Designing a minibinder for a Rieske domain-containing protein

The target was a Rieske domain-containing protein from Chlamydiia.

Target sequence: MRTKIALLEDIPVGKARIVSIPGGEEIALFNIEGKILALSNECPHDGGPLGEGTIEDCKVTCPWHGWEFNIATGACTNVEGEEAKRYDIEIENGEIFLVTKT

Starting binder: SRIVEAARDVLERLLEELMEEVEESGDPTKKSLRKAHRRLYDAYKELVDLFPFTPEQEKALQKIFFALNDRLEAHYKEVKRRQQQ

Co-folded model of the target and the binder:
């Protein structure tokens, strides 16, 4: 199942955009060298907004406590055993879709 | 530096207000803590955006902000712990 959640044109390369999906969850969409990667906007520590974090290449740093995440894998790189939830994304005709299992 | 110390004082006053609010409300929930974290972060971001901090000063203020956020979280946990007695 696919749900349209954003437009590609709204997310410049090297930037992120936070979107809300049905059910009230927030997803941070990152444009990394033209590829859209998606993490939960809720940092696993205490819910800090990952989409407002500092982006360096494929790394985002949560602005509340400085946890660092690999955007492609969700793995926390400076605190062992932690990860941010990843979401599957498809792009078609400049539209970004959330892909969910059915 | 004086500007970093002034910014720290502003954030510490807000932290004290947030800690008092959870004592008064008696609501140490995860949702309440997230709202309090947001308020402290927004104040920190405003200070960073409004004043011409050097990169070293921004880094110092960021460390201060992280420590204040840790104290806020610890306070919420203590309030919650007291309610379970």
């Amino acid at each position: 199942m696919r749900t349209k959640i954003a437009l590609l044109e709204d997310i410049p390369v090297g930037k992120a955009r936070i979107v809300s999906i049905p059910g009230g969850e927030e997803i941070a969409l990152f444009n990394i060298e033209g590829k859209i990667l998606a993490l939960s906007n809720e940092c696993p520590h205490d819910g800090g907004p990952l989409g407002e974090g500092t982006i360096e290449d494929c790394k985002v740093t949560c602005p509340w406590h400085g946890w660092e995440f690999n955007i492609a894998t969700g793995a926390c790189t400076n605190v062992e055993g932690e990860e941010a939830k990843r979401y599957d994304i498809e792009i078609e005709n400049g539209e970004i879709f959330l892909v969910t299992k059915t | 530096s004086r500007i970093v110390e002034a910014a720290r004082d502003v954030l510490e006053r807000l932290l004290e207000e947030l800690m008092e609010e959870v004592e008064e409300s008696g609501d140490p929930t995860k949702k309440s803590l997230r709202k309090a974290h947001r308020r402290l972060y927004d104040a920190y971001k405003e200070l960073v955006d409004l004043f011409p901090f050097t990169p070293e000063q921004e880094k110092a203020l960021q460390k201060i902000f992280f420590a204040l956020n840790d104290r806020l979280e610890a306070h919420y946990k203590e309030v919650k712990r007291r309610q379970q007695q």

Every structure and binding outcome here was predicted by computation, not measured.

The first variant was R38Q/Y41W, on the binder's second helix. R38 had formed a salt bridge with target E52, Y41 had rested against target P63, and both had touched target W64. The changes made predicted binding far better and were kept. Q38 stayed against W64, while W41 held the tyrosine's contacts and hydrogen-bonded to E52. Its larger ring may have served both the nonpolar patch and the neighboring acid.

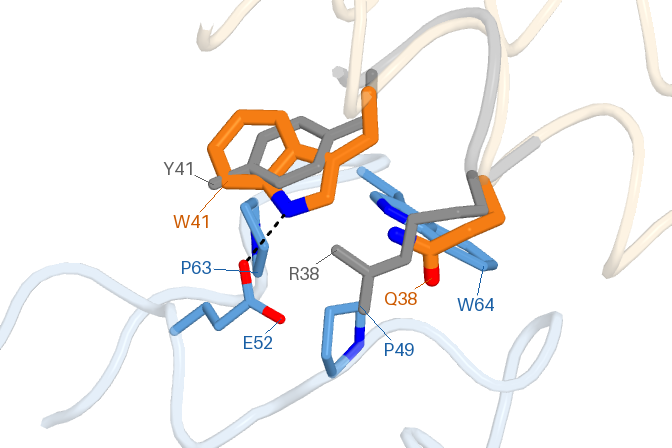
R38Q/Y41W near target E52, P63 and W64, with old side chains gray, new ones orange and target residues blue. Throughout, dashed lines are the polar contacts of just the one model drawn; some don't hold up in repeat predictions, and the text doesn't count them.

L14K/W41F/D49A replaced that tryptophan and two binder residues with no steady target contact. This was a weaker predicted hit than the best design so far. F41 lay against target P49, P63 and W64, but phenylalanine had no way to hydrogen-bond to E52.

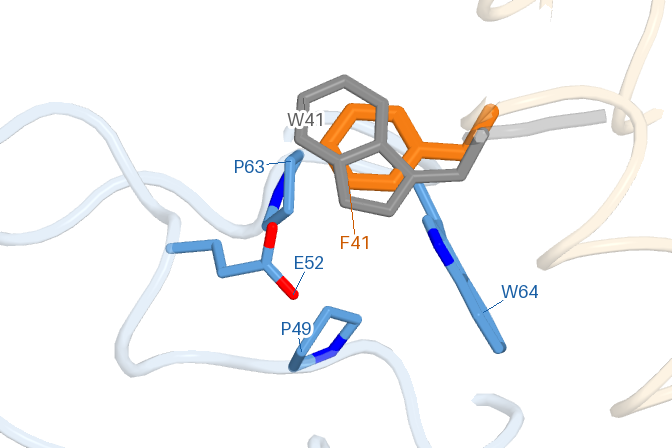
W41F near target P49, E52, P63 and W64.

F66M/D70Q altered the third helix, where F66 had covered target P63 through G66 and D70 had grazed H65. Modelled binding was diminished. M66 reached only P63 and G66, suggesting that the flat ring covered this loop better.

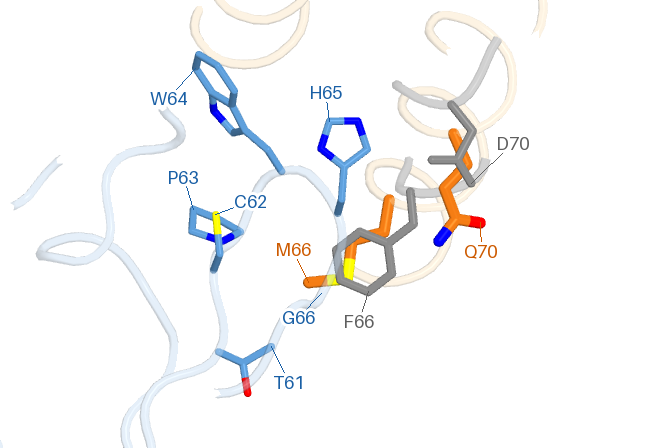
F66M/D70Q beside target T61 through G66.

W41F/R71E removed the tryptophan's bond to target E52 and reversed a binder charge that had no steady partner on the target. The pair made predicted binding far worse. No reliable bound arrangement emerged, so contacts could not explain the drop.

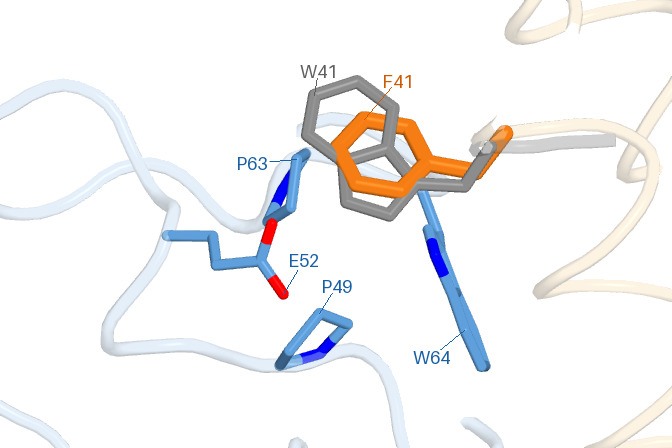
W41F beside target E52, P63 and W64.

In L33K/H37T/W41F, the same tryptophan went, along with L33, which had brushed target D46, and H37, which had hydrogen-bonded to it. The result was a far weaker computed hit. K33 formed a salt bridge with D46, but T37 touched only target W64 and F41 missed E52. The new charge pair apparently could not offset the losses.

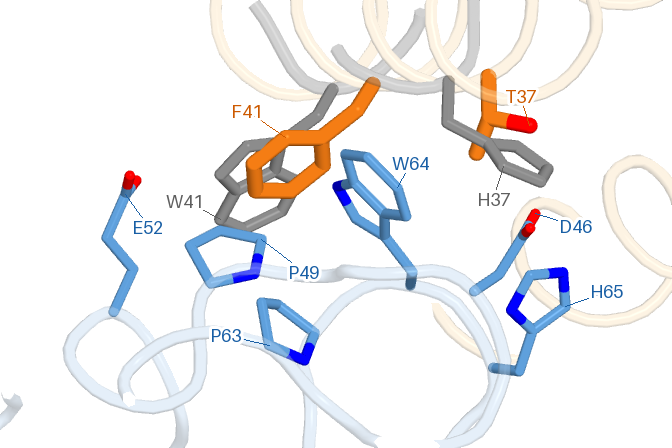
H37T/W41F near target D46, E52, W64 and H65.

W41N/F66V shrank two aromatic residues that had lain against target P63 and W64. Predicted binding fell sharply. N41 hydrogen-bonded to target E52 and W64, while V66 reached only H65. Polar bonds seemed a poor substitute for so much ring surface.

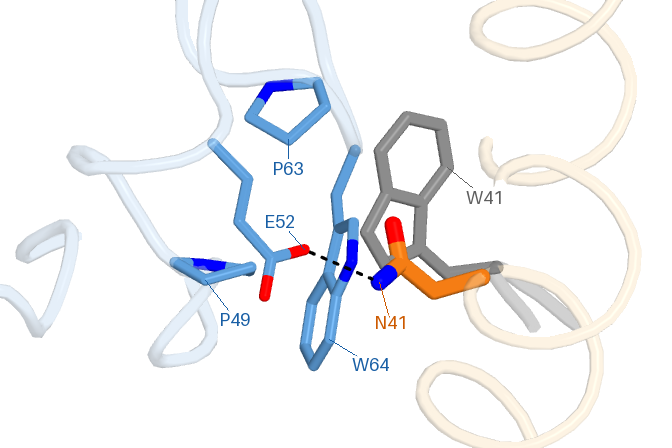
W41N near target E52, P63 and W64.

W41F/F65Q/Y76F replaced the tryptophan bonded to target E52, a phenylalanine against target W64 and a tyrosine without steady contact. These changes made the binder bind better in prediction and were carried forward. Q65 hydrogen-bonded to the backbone of target P63 and W64, F41 met E52 and P63, and binder Q38 gained bonds to E52 and W64. This network may explain why W41F was now tolerated, though no change was isolated.

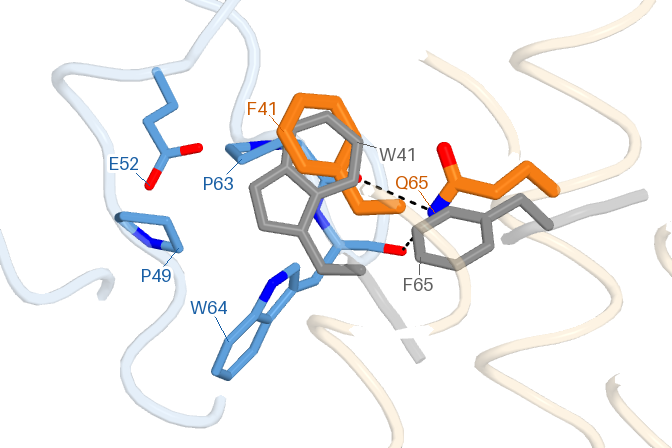
W41F/F65Q near target E52, P63 and W64.

L33K/N69A changed a leucine now without steady contact and an asparagine bonded to the backbone of target W64. It was a far weaker predicted hit than the best design so far. K33 only grazed target D46, and A69 bonded through its backbone to H65. Binder H37 and Q38 lost their respective bonds to D46 and W64, which may have contributed.

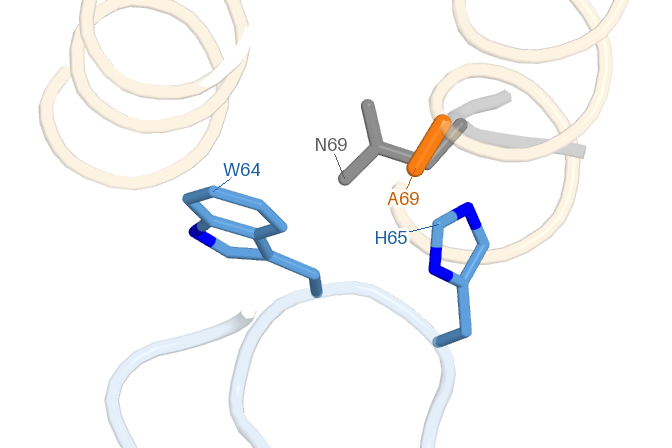
N69A beside target W64 and H65.

F41I/K45N/F66S replaced a ring against target E52 and P63, a salt bridge to E52, and the ring spanning target T61 and P63 through G66. Modelled binding was greatly diminished. The binder could not be placed with confidence, perhaps because so much nonpolar surface had gone.

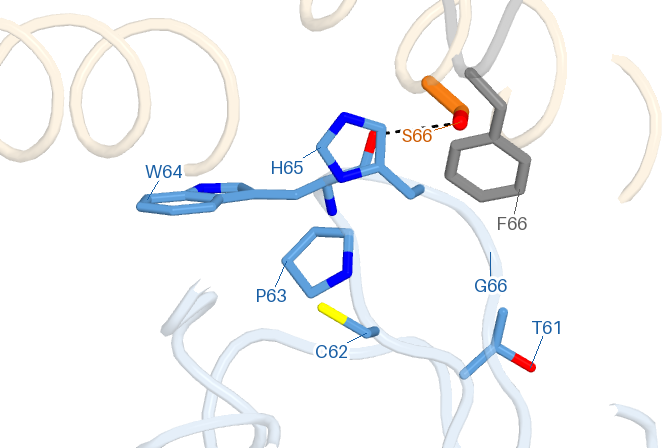
F66S beside target T61 through G66.

N69A/K80R again removed the asparagine's bond to target W64, along with a lysine that had no steady contact. It made predicted binding worse. A69's backbone bonded to target H65, but binder E73 lost its own bond there and F66 left target T61, hinting at a shifted helix.

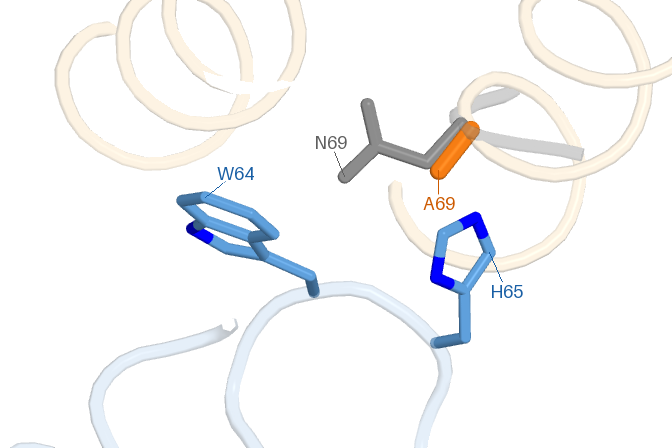
N69A near target W64 and H65.

F41L/Q65H changed the ring against target E52 and P63 and the glutamine holding the loop's backbone. This was a weaker computed hit. L41 kept the ring's partners, but the new histidine merely brushed P63, making the lost backbone bonds the likelier cause.

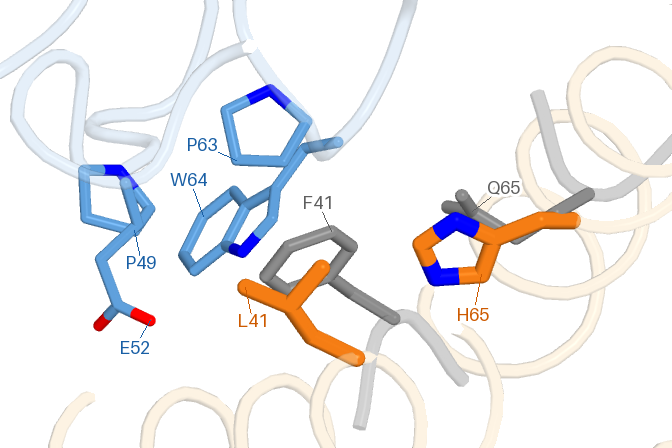
F41L/Q65H near target E52, P63 and W64.

K59V/F66L/E73K replaced a salt bridge to target E56, the loop-covering ring and a glutamate bonded to target H45 and H65. Predicted binding dropped steeply. K73 paired with target D46, but L66 missed T61 and P63, and V59 made no steady contact. Removing the repulsion near D46 apparently did not compensate.

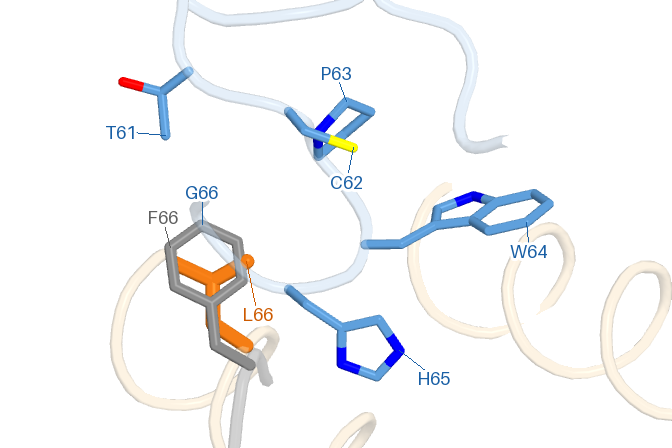
F66L beside target T61 through G66.

In L33H/R34Y, the leucine had lacked steady contact, while the arginine had paired with target E42 and bonded to the backbone of D46. The changes made modelled binding worse. H33 touched D46 and Y34 retained only a contact with target W64, so the lost polar links probably mattered.

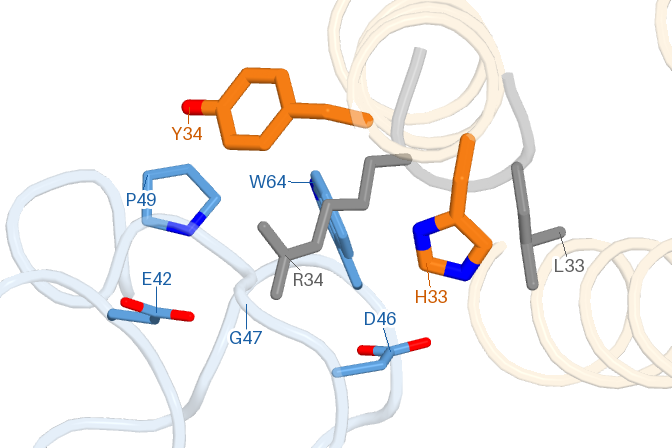
L33H/R34Y near target E42, D46 and W64.

K59R/Q62Y/N69R enlarged residues that had, respectively, paired with target E56, grazed T54 and bonded to the backbone of W64. The variant was a far weaker predicted hit. It gave no trustworthy bound structure, leaving crowding as only a guess.

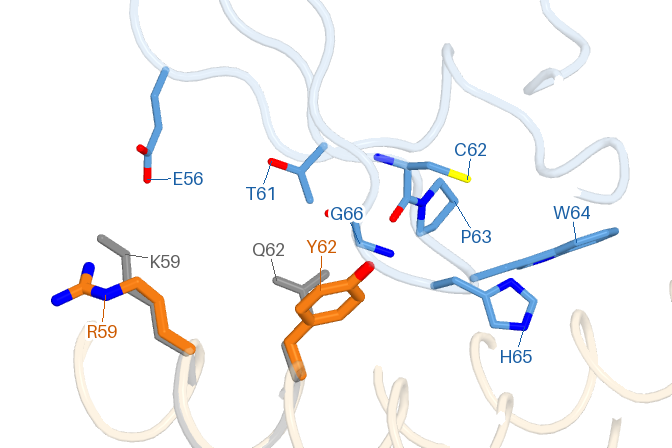
K59R/Q62Y laid onto the earlier design's pose, near target E56 and T61 through G66.

R34E/Q65L replaced the arginine linked to target E42 and D46 and the glutamine bonded to target P63 and W64. Computed binding was diminished. E34 put a negative charge beside E42, and L65 only skimmed the loop. Both repulsion and lost hydrogen bonds were plausible causes.

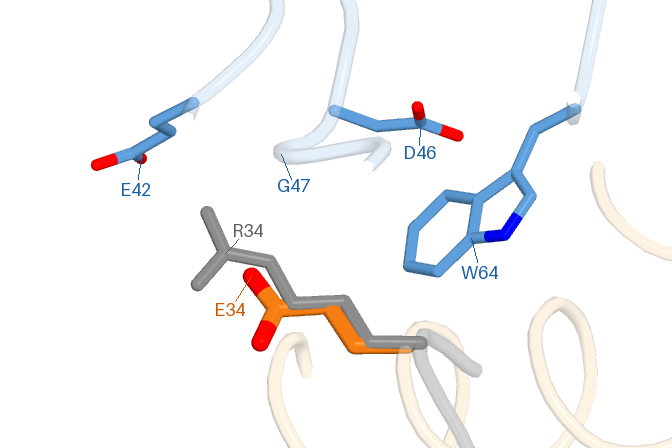
R34E near target E42, D46 and W64.

H37T/Q38R/L50E changed the histidine bonded to target D46, the glutamine bonded to target E52 and W64, and a leucine without steady contact. It made predicted binding worse. T37 touched only W64, and R38 gained a salt bridge to E52 as binder K45 lost its own, perhaps leaving no net gain to offset the missing hydrogen bonds.

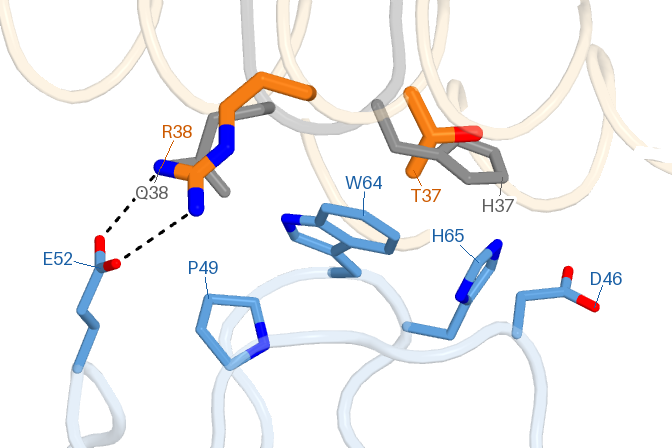
H37T/Q38R near target D46, E52 and W64.

H37T/N69A removed side-chain bonds to target D46 and the backbone of W64, from two residues that had both rested on target H65. It was a stronger predicted hit than the best design so far and was kept. T37 lay against W64, A69 lightly touched W64 and H65, and binder K30 gained a salt bridge to D46. Each change had lost in other company. Shrinking both may have let the loop settle better, though the contacts did not clearly explain the gain.

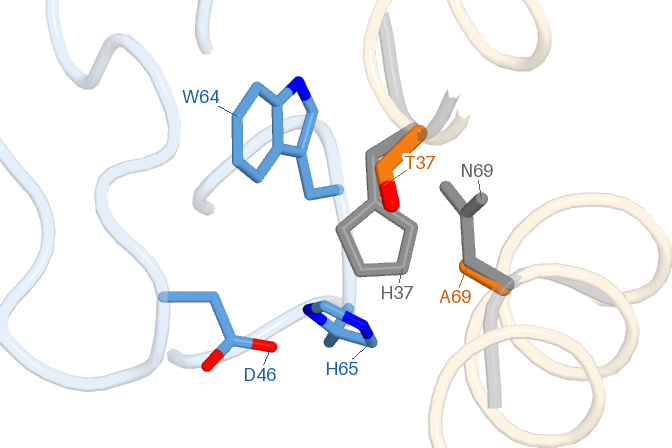
H37T/N69A near target D46, W64 and H65.

K30R/F41E changed the binder loop lysine paired with target D46 and the ring against target E52 and P63. Predicted binding was greatly diminished. R30 kept the salt bridge, while E41 touched only P63. The likelier cause was trading a nonpolar ring for an acid near E52.

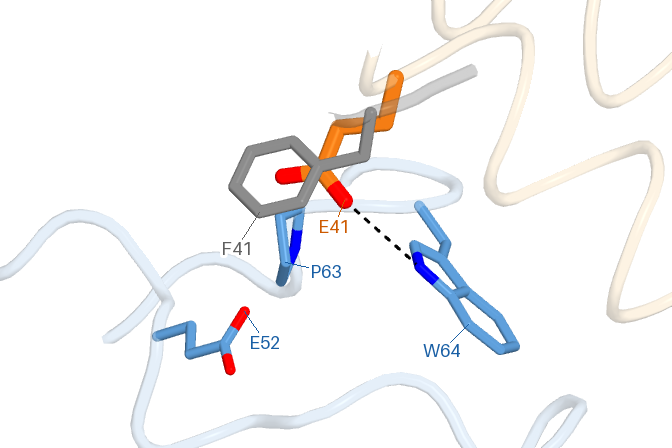
F41E near target E52, P63 and W64.

The best design overall carried H37T/R38Q/Y41F/F65Q/N69A/Y76F and was predicted to bind far better than the start, with a confidently modelled interface.

Final binder: SRIVEAARDVLERLLEELMEEVEESGDPTKKSLRKATQRLFDAYKELVDLFPFTPEQEKALQKIQFALADRLEAHFKEVKRRQQQ

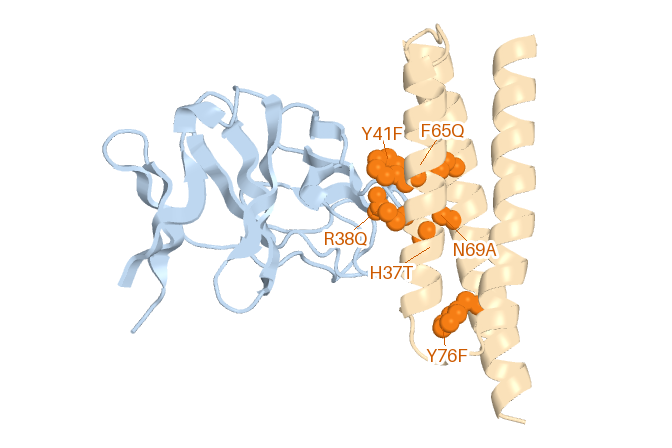
The final complex, with the target pale blue, the binder pale orange and side chains that differ from the start as orange spheres.

The predictions favored a binder built around the target's P63, W64 and H65 loop. Binder F66 covered it broadly, and every variant replacing that ring lost. Position 41 favored an aromatic ring against target P63 and E52, with phenylalanine succeeding only in the company of Q65 and F76. Glutamines supplied hydrogen bonds, from binder Q65 to the loop's backbone and from Q38 to W64. Small side chains at binder positions 37 and 69 were favored together, but not in variants carrying just one.

Around that core, the preferred design had positive K30, R34 and K45 facing target D46 and E52, and E73 bonded to target H45. The predictions disfavored variants with acids at binder positions 34 or 41, a nonaromatic residue at 66, or histidine or leucine at 65, and those that gained a salt bridge while giving up close contact with the loop.